# Nanobody substitutions against a plant leucine-rich repeat protein

The target is a leucine-rich repeat-containing N-terminal plant-type domain-containing protein from Saliceae.

Target sequence: MSSWNDSIHFCNWVGVSCSLSNGRVVTLNLESQNLVGSIPPSIGNLTYLTGINLLNNSFHGELPEELGRLSRLQHFNVTFNFFGGRIPTNITHCTELTVLSVGGNKLPGEIPHQISSLTKLVFLNLGDFDSS

Starting nanobody, numbered sequentially along the chain: QVQLVESGGGLVQAGGSLRLSCTASGRTDDPSFYAWFRQAPGKEREFLATVAWSNGRTYYMDSVKGRFTISRDKGKNTVYLQMDSLKPEDTAVYYCTALRFRGGPKIYWGQGTQVTVSS

Computed backbone of the complex, before any changes:
Amino acid sequence: MSSWNDSIHFCNWVGVSCSLSNGRVVTLNLESQNLVGSIPPSIGNLTYLTGINLLNNSFHGELPEELGRLSRLQHFNVTFNFFGGRIPTNITHCTELTVLSVGGNKLPGEIPHQISSLTKLVFLNLGDFDSS
Amino acid sequence: QVQLVESGGGLVQAGGSLRLSCTASGRTDDPSFYAWFRQAPGKEREFLATVAWSNGRTYYMDSVKGRFTISRDKGKNTVYLQMDSLKPEDTAVYYCTALRFRGGPKIYWGQGTQVTVSS
């Protein structure tokens, strides 16, 4: 009961979806929840993540390099937050990415030139902070 | 499956205006946002603007800011791109896209609509 409930507890949180086959977190959908905070480096431990959607919140801080551990990640959308710093170069390790959308943040506009290695990208919004 | 149908493209003289529409049909849950892209001959597909579906918040690339306006009408399940002060350099196929996240992340693209701006 307690160990099973602990596993189901995460999967029952608003915005968290888990795989039915292995119980691991596969998507994080927290769009428009009036959230304030940062993305912790421990995000990189959720290696079954295929999608992260934090659209339209008040997140701040830097995008952690540990995002690069998410080798299954297909969708990363943090548009309309207050993230700063640079886009981490390790994001190019997420070779399954099809959506990378970071516009509408406080990023300095520096684009890792390695982004061109992400050949599956079909939706790319890197933004520029002088336009937001 | 969701289908996005663009309309409103065509031939226009430089300095003119066009309004593109993109209507979602089929099984549609509300998307996270819509965006417009364009692709000129021989060039990569270029992101132009996005609108968040829930609250209408917009973001524009510098190349179109001040000339193009993205908007949405939730009642008609439609997103628009108002294009003013058109230049020959705006000649391209314009694509509507929707990002839906609920039920797993999915990207939907329209067939594209041609915009040709003559000098």
């Amino acid at each position: 009961m307690s160990s099973w409930n602990d596993s189901i507890h995460f999967c029952n949180w608003v915005g968290v979806s888990c795989s039915l086959s292995n119980g691991r977190v596969v998507t994080l959908n927290l769009e428009s929840q009036n959230l304030v905070g940062s993305i912790p480096p421990s995000i990189g431990n959720l290696t079954y993540l295929t999608g992260i959607n934090l659209l339209n919140n008040s997140f701040h801080g830097e995008l952690p390099e540990e995002l690069g551990r998410l080798s299954r990640l297909q969708h990363f959308n943090v548009t309309f937050n207050f993230f700063g710093g640079r886009i981490p170069t390790n994001i190019t390790h997420c070779t399954e990415l099809t959506v990378l959308s970071v516009g509408g943040n406080k990023l300095p506009g520096e684009i890792p030139h390695q982004i061109s290695s992400l050949t599956k990208l079909v939706f790319l919004n890197l933004g520029d902070f002088d336009s937001s | 499956q969701v289908q996005l149908v663009e309309s409103g493209g065509g031939l226009v003289q430089a300095g003119g205006s066009l309004r593109l529409s993109c209507t979602a049909s089929g099984r549609t849950d509300d998307p996270s946002f819509y965006a417009w892209f364009r692709q000129a001959p021989g060039k990569e597909r270029e992101f132009l603007a996005t609108v968040a579906w829930s609250n209408g918040r917009t973001y524009y690339m510098d190349s179109v800011k001040g000339r193009f306006t993205i908007s949405r009408d939730k009642g008609k399940n439609t997103v628009y791109l108002q294009m003013d002060s058109l230049k020959p350099e705006d000649t391209a196929v314009y694509y509507c896209t929707a990002l839906r996240f609920r039920g797993g992340p999915k990207i939907y693209w329209g067939q594209g609509t041609q915009v040709t701006v003559s000098s």

All structures here are computed, and each effect rests on a model's assessment of the interface rather than on measurement.

## T50F and L99I

What T50F and L99I produce together is much weaker predicted binding. In the starting design, our first template, Thr50 of CDR2 has no consistent partner, while Leu99 of CDR3 lies against the target's His75, Val99 and Phe123. The model cannot place this candidate reliably. Added bulk at 50 or branching nearer the backbone at 99 could be responsible, but the two cannot be separated.

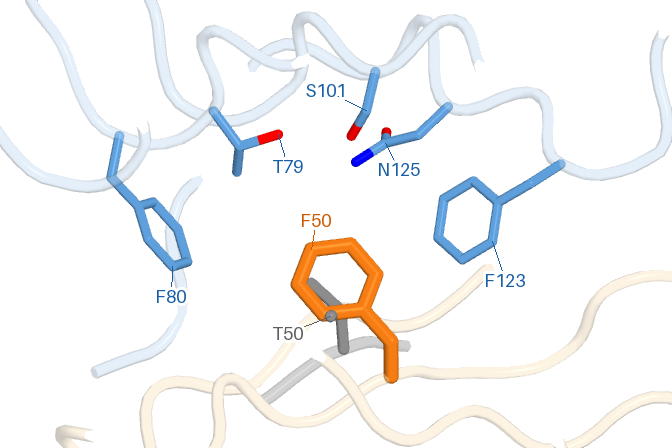
T50F near the target's Thr79, Phe80 and Phe123, with the old side chain gray, the new one orange and target residues blue. Each close-up shows one of several predicted models, with close polar atoms joined by dashes; only those that persist from model to model count as bonds in the text.

## A52G

The A52G mutation severely compromises predicted affinity. Ala52, in CDR2, only grazes the target's Phe80, yet with glycine there the model finds no convincing pose. So slight a contact hardly explains the loss; glycine may also make the loop too flexible.

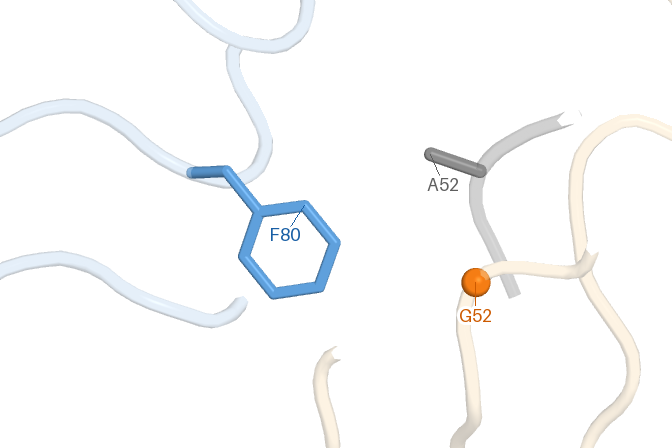
A52G beside the target's Phe80.

## A52L

From what the model says, A52L likely enhances binding. Where alanine just brushed Phe80, leucine packs against the target's Leu55 and Asn56. The binder's Ser32 loses its hydrogen bond to the target's Asn53, but the added nonpolar packing apparently outweighs that. This candidate becomes the template.

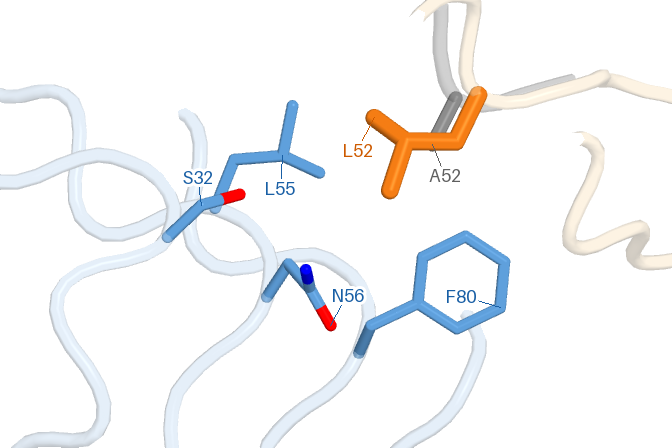
A52L with the target's Ser32, Leu55, Asn56 and Phe80.

## P31I and I107V

P31I with I107V seems to enhance affinity in the prediction. Position 31, in CDR1, makes no lasting contact as either proline or isoleucine. In CDR3, Ile107 rests on the target's Val99, whereas the shorter valine meets Val122 and Phe123; the binder's Phe101 also picks up the target's Leu28. Valine may suit this hydrophobic patch better, but removing a proline could reshape CDR1, so neither substitution takes the credit alone. Both join the template.

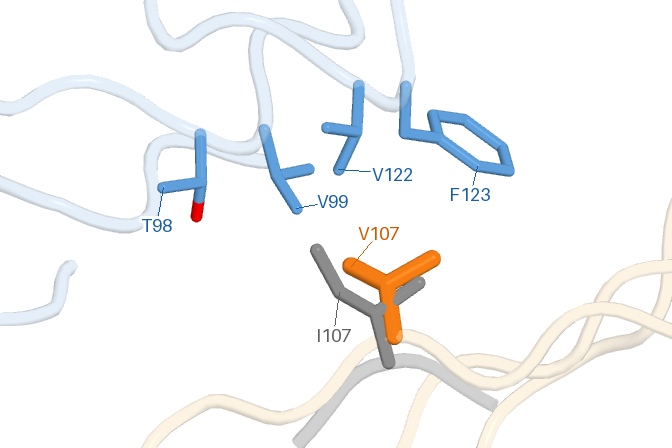
I107V among the target's Thr98, Val99, Val122 and Phe123.

## T97I

What T97I produces is weaker modelled binding. Thr97, at the base of CDR3, packs against the target's Phe123, and so does isoleucine. The contacts do not explain the drop, but a more hydrophobic side chain evidently need not help beside an aromatic ring. Threonine stays.

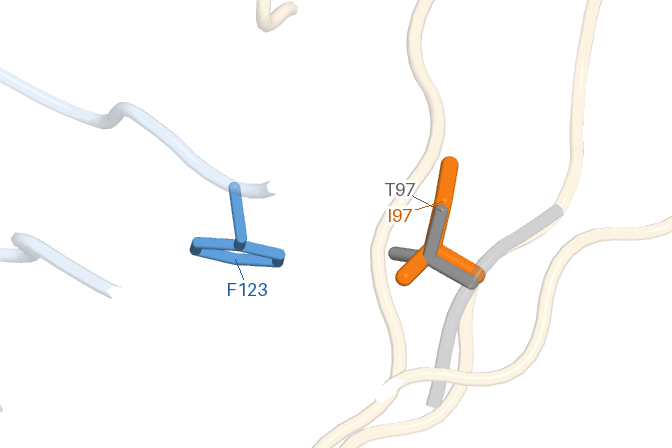
T97I against the target's Phe123.

## S32K and R57F

The double mutation S32K and R57F badly compromises computed affinity. In the template, Ser32 of CDR1 hydrogen-bonds to the target's Glu31, and Arg57 of CDR2 hydrogen-bonds to Asn56 while lying against Phe80. Lysine might look a good partner for glutamate, and phenylalanine for another ring, but no dependable pose emerges. Either substitution could be the cause, and neither is kept.

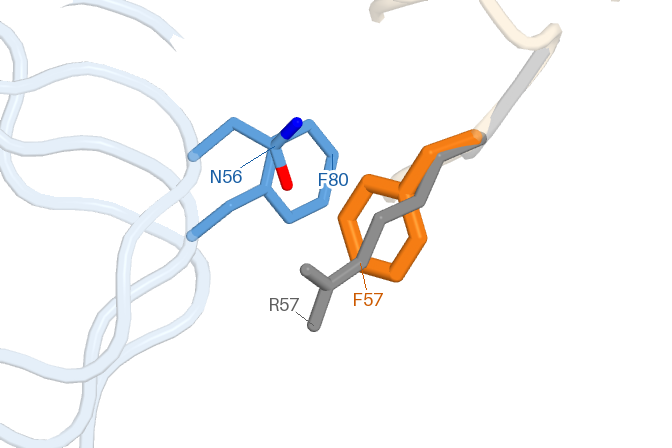
R57F near the target's Asn56 and Phe80, with the variant laid onto the earlier design's pose.

## L99M

According to the model, L99M likely diminishes binding. Methionine in this CDR3 position reaches the same target residues as leucine: His75, Val99 and Phe123. With the partners unchanged, the reason is unclear, and the template keeps leucine.

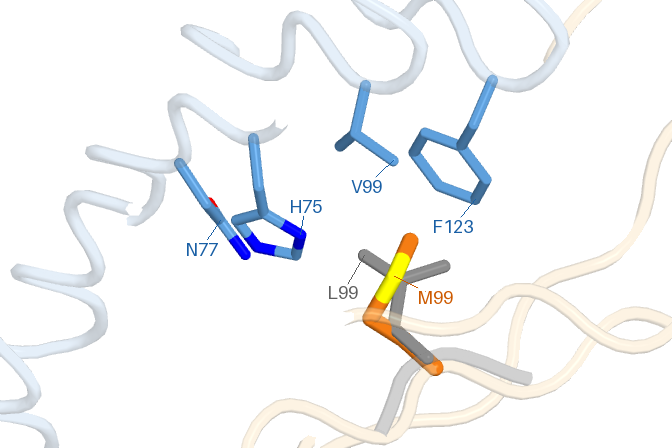
L99M with the target's His75, Asn77, Val99 and Phe123.

## R57Y

R57Y seems to diminish predicted affinity sharply, and is discarded. Arg57 combines a hydrogen bond to the target's Asn56 with packing on Phe80, and with tyrosine the model no longer settles on a pose. Both candidates with a ring here fare badly, which suggests that the site favors arginine's long, flexible reach and polar tip.

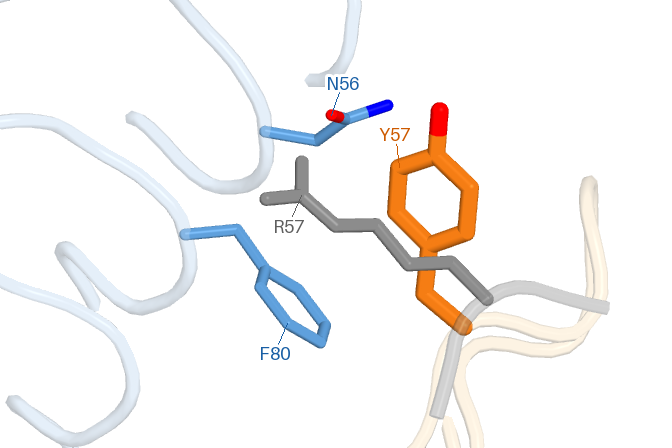
R57Y beside the target's Asn56 and Phe80.

## L99F

What L99F produces in the model is far weaker binding. Phenylalanine keeps leucine's contacts with the target's His75 and Val99 but loses Phe123, as does the binder's Thr97. A new contact between the binder's Tyr59 and the target's Asn125 does not compensate. The ring is probably too bulky to let CDR3 sit properly on Phe123, and leucine remains.

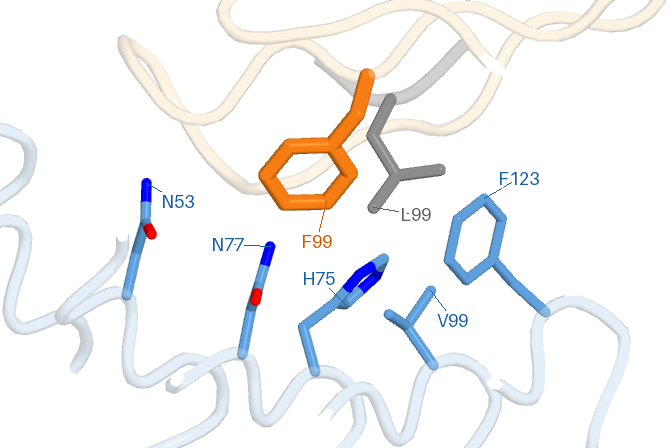
L99F among the target's Asn53, His75, Asn77, Val99 and Phe123.

## F101L

The F101L mutation greatly compromises predicted affinity. Phe101, in CDR3, spreads across the target's strands, touching Thr27, Leu28, Asn29, Gly51, Ile52, Asn53 and His75. The leucine candidate cannot be docked with confidence and is dropped. Hydrophobicity alone appears insufficient: a broad, flat ring probably covers this surface in a way that leucine cannot.

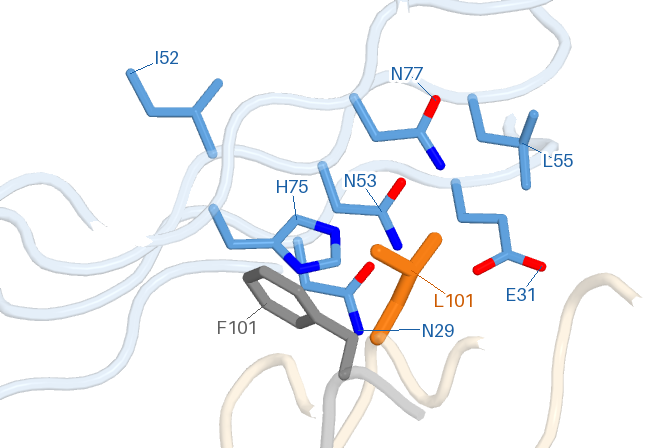
F101L near the target's Asn29, Ile52, Asn53 and His75, with the variant laid onto the earlier design's pose.

## F101T and P105L

From what the model says, F101T with P105L likely diminishes binding a great deal. Thr101 trades the ring's packing for hydrogen bonds to the target's Glu31 and, through backbone, Asn29. Further along CDR3, Pro105 touches only His75, while Leu105 also covers Thr27, Gly51 and Asn53, part of the vacated surface. The binder's Val107 shifts from the target's Val122 to Val99, and the binder's Trp109 gains Phe123.

Given F101L, losing the ring is a plausible cause, though the proline may matter too. The template keeps both original residues.

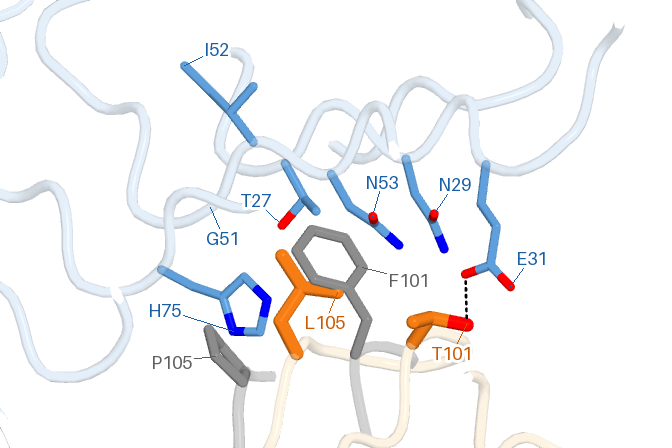
F101T and P105L over the target's Thr27, Asn29, Glu31, Gly51, Asn53 and His75.

## V107R

V107R seems to diminish modelled affinity drastically. Val107 sits against the target's Val122 and Phe123, and arginine leaves the complex without a trustworthy pose. A long, charged side chain is presumably hard to accommodate on that nonpolar patch, so valine stays.

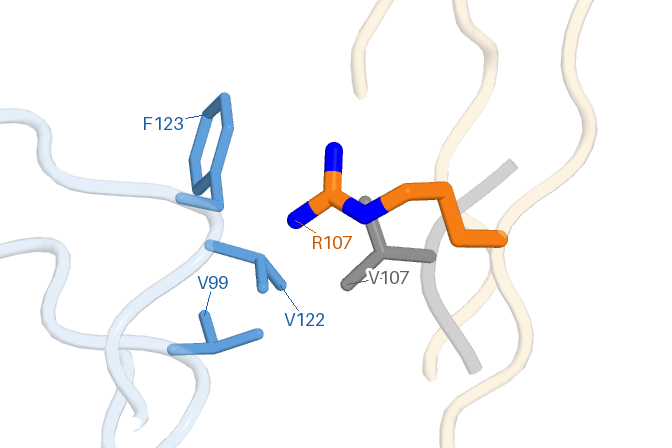
V107R near the target's Val99, Val122 and Phe123.

## F33E

What F33E produces is tighter predicted binding. Phe33, in CDR1, packs on the target's Leu55 and Phe123; glutamate gives up both and hydrogen-bonds to Asn77. The binder's Ser32 also loses its bond to the target's Glu31, and the binder's Leu99 leaves His75. The gain despite these losses suggests that satisfying the asparagine's amide is worth more here than a ring's packing. Glu33 enters the template.

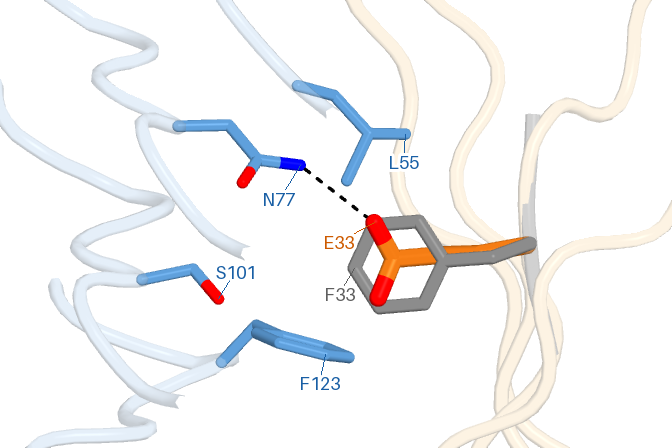
F33E with the target's Leu55, Asn77, Ser101 and Phe123.

## L52F

The L52F mutation compromises computed affinity. Phenylalanine retains leucine's packing on the target's Leu55 and Asn56 and extends to the target's Glu31 and Ser32, but those polar neighbors may be poor company for a ring. Taken with glycine and alanine, this points to a preference for a medium-sized hydrophobic side chain at 52. Leucine is retained.

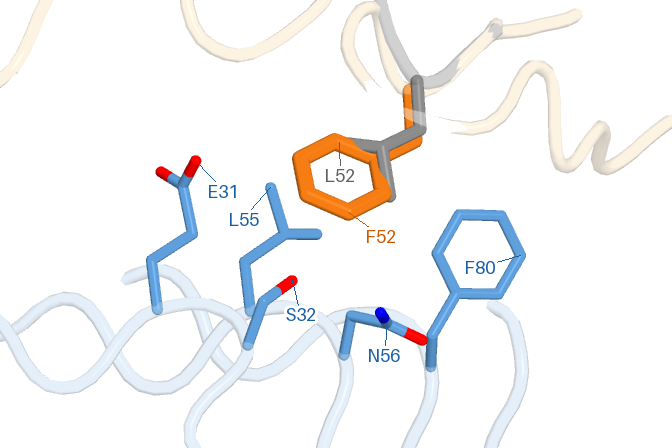
L52F among the target's Glu31, Ser32, Leu55, Asn56 and Phe80.

## L99M alongside Glu33

On this template, the model suggests that L99M has essentially no effect on binding. Leu99 now touches only the target's Val99 and Phe123, and methionine adds His75 back. The binder's Glu33 gains the target's Leu55, while the binder's Trp109 loses Val122. These changes may roughly cancel, whereas earlier methionine had no lost contact to restore. The template is unchanged.

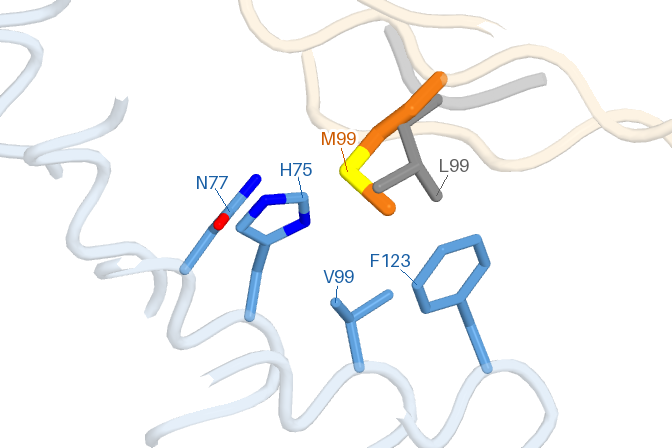
L99M beside the target's His75, Asn77, Val99 and Phe123.

## What the target wants from a binder

The best design carries P31I, F33E, A52L and I107V. It has a confidently modelled interface and is predicted to bind far better than the starting nanobody.

Final sequence: QVQLVESGGGLVQAGGSLRLSCTASGRTDDISEYAWFRQAPGKEREFLATVLWSNGRTYYMDSVKGRFTISRDKGKNTVYLQMDSLKPEDTAVYYCTALRFRGGPKVYWGQGTQVTVSS

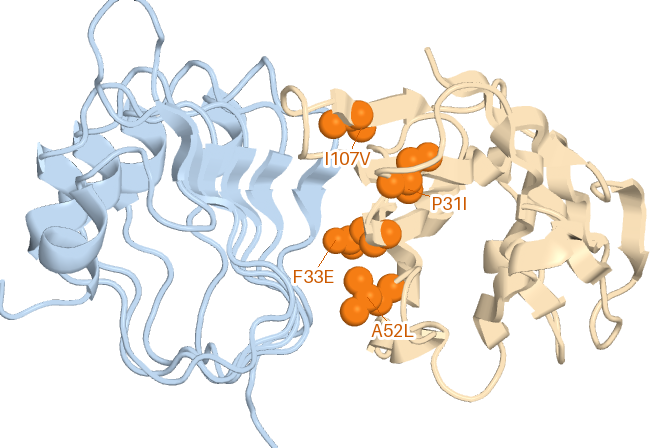
The final complex, with the target pale blue, the binder pale orange and side chains that differ from the start as orange spheres.

The predictions favor close packing around the target's Phe123. The binder's Ala35, Phe37, Thr97, Leu99 and Val107 all meet that ring, with Val107 and Trp109 covering the adjacent Val122. Keep threonine at 97, a compact nonpolar residue at 107 and leucine at 99, where methionine at best draws level. Nearby, the flat ring of the binder's Phe101 is favored over the strands bearing the target's Asn29, Ile52 and His75.

Elsewhere, the model prefers glutamate at binder position 33 for the target's Asn77, leucine at 52 for Leu55 and Asn56, and arginine at 57 for Asn56 and Phe80. The binder's Tyr59 spans the target's loops from Phe80 to Asp128, with framework residues Phe47, Met61 and Asp62 adding contacts around Asn125 to Asp128. These binder positions were never varied, so their preferences are unknown, including whether Asp62 pays for sitting near the like-charged Asp128.

The predictions argue against glycine at binder position 52, rings at 52, 57 or 99, isoleucine at 97, arginine at 107 and shrinking Phe101. Throughout, they favor a side chain that fits its patch over one that is merely larger or touches more.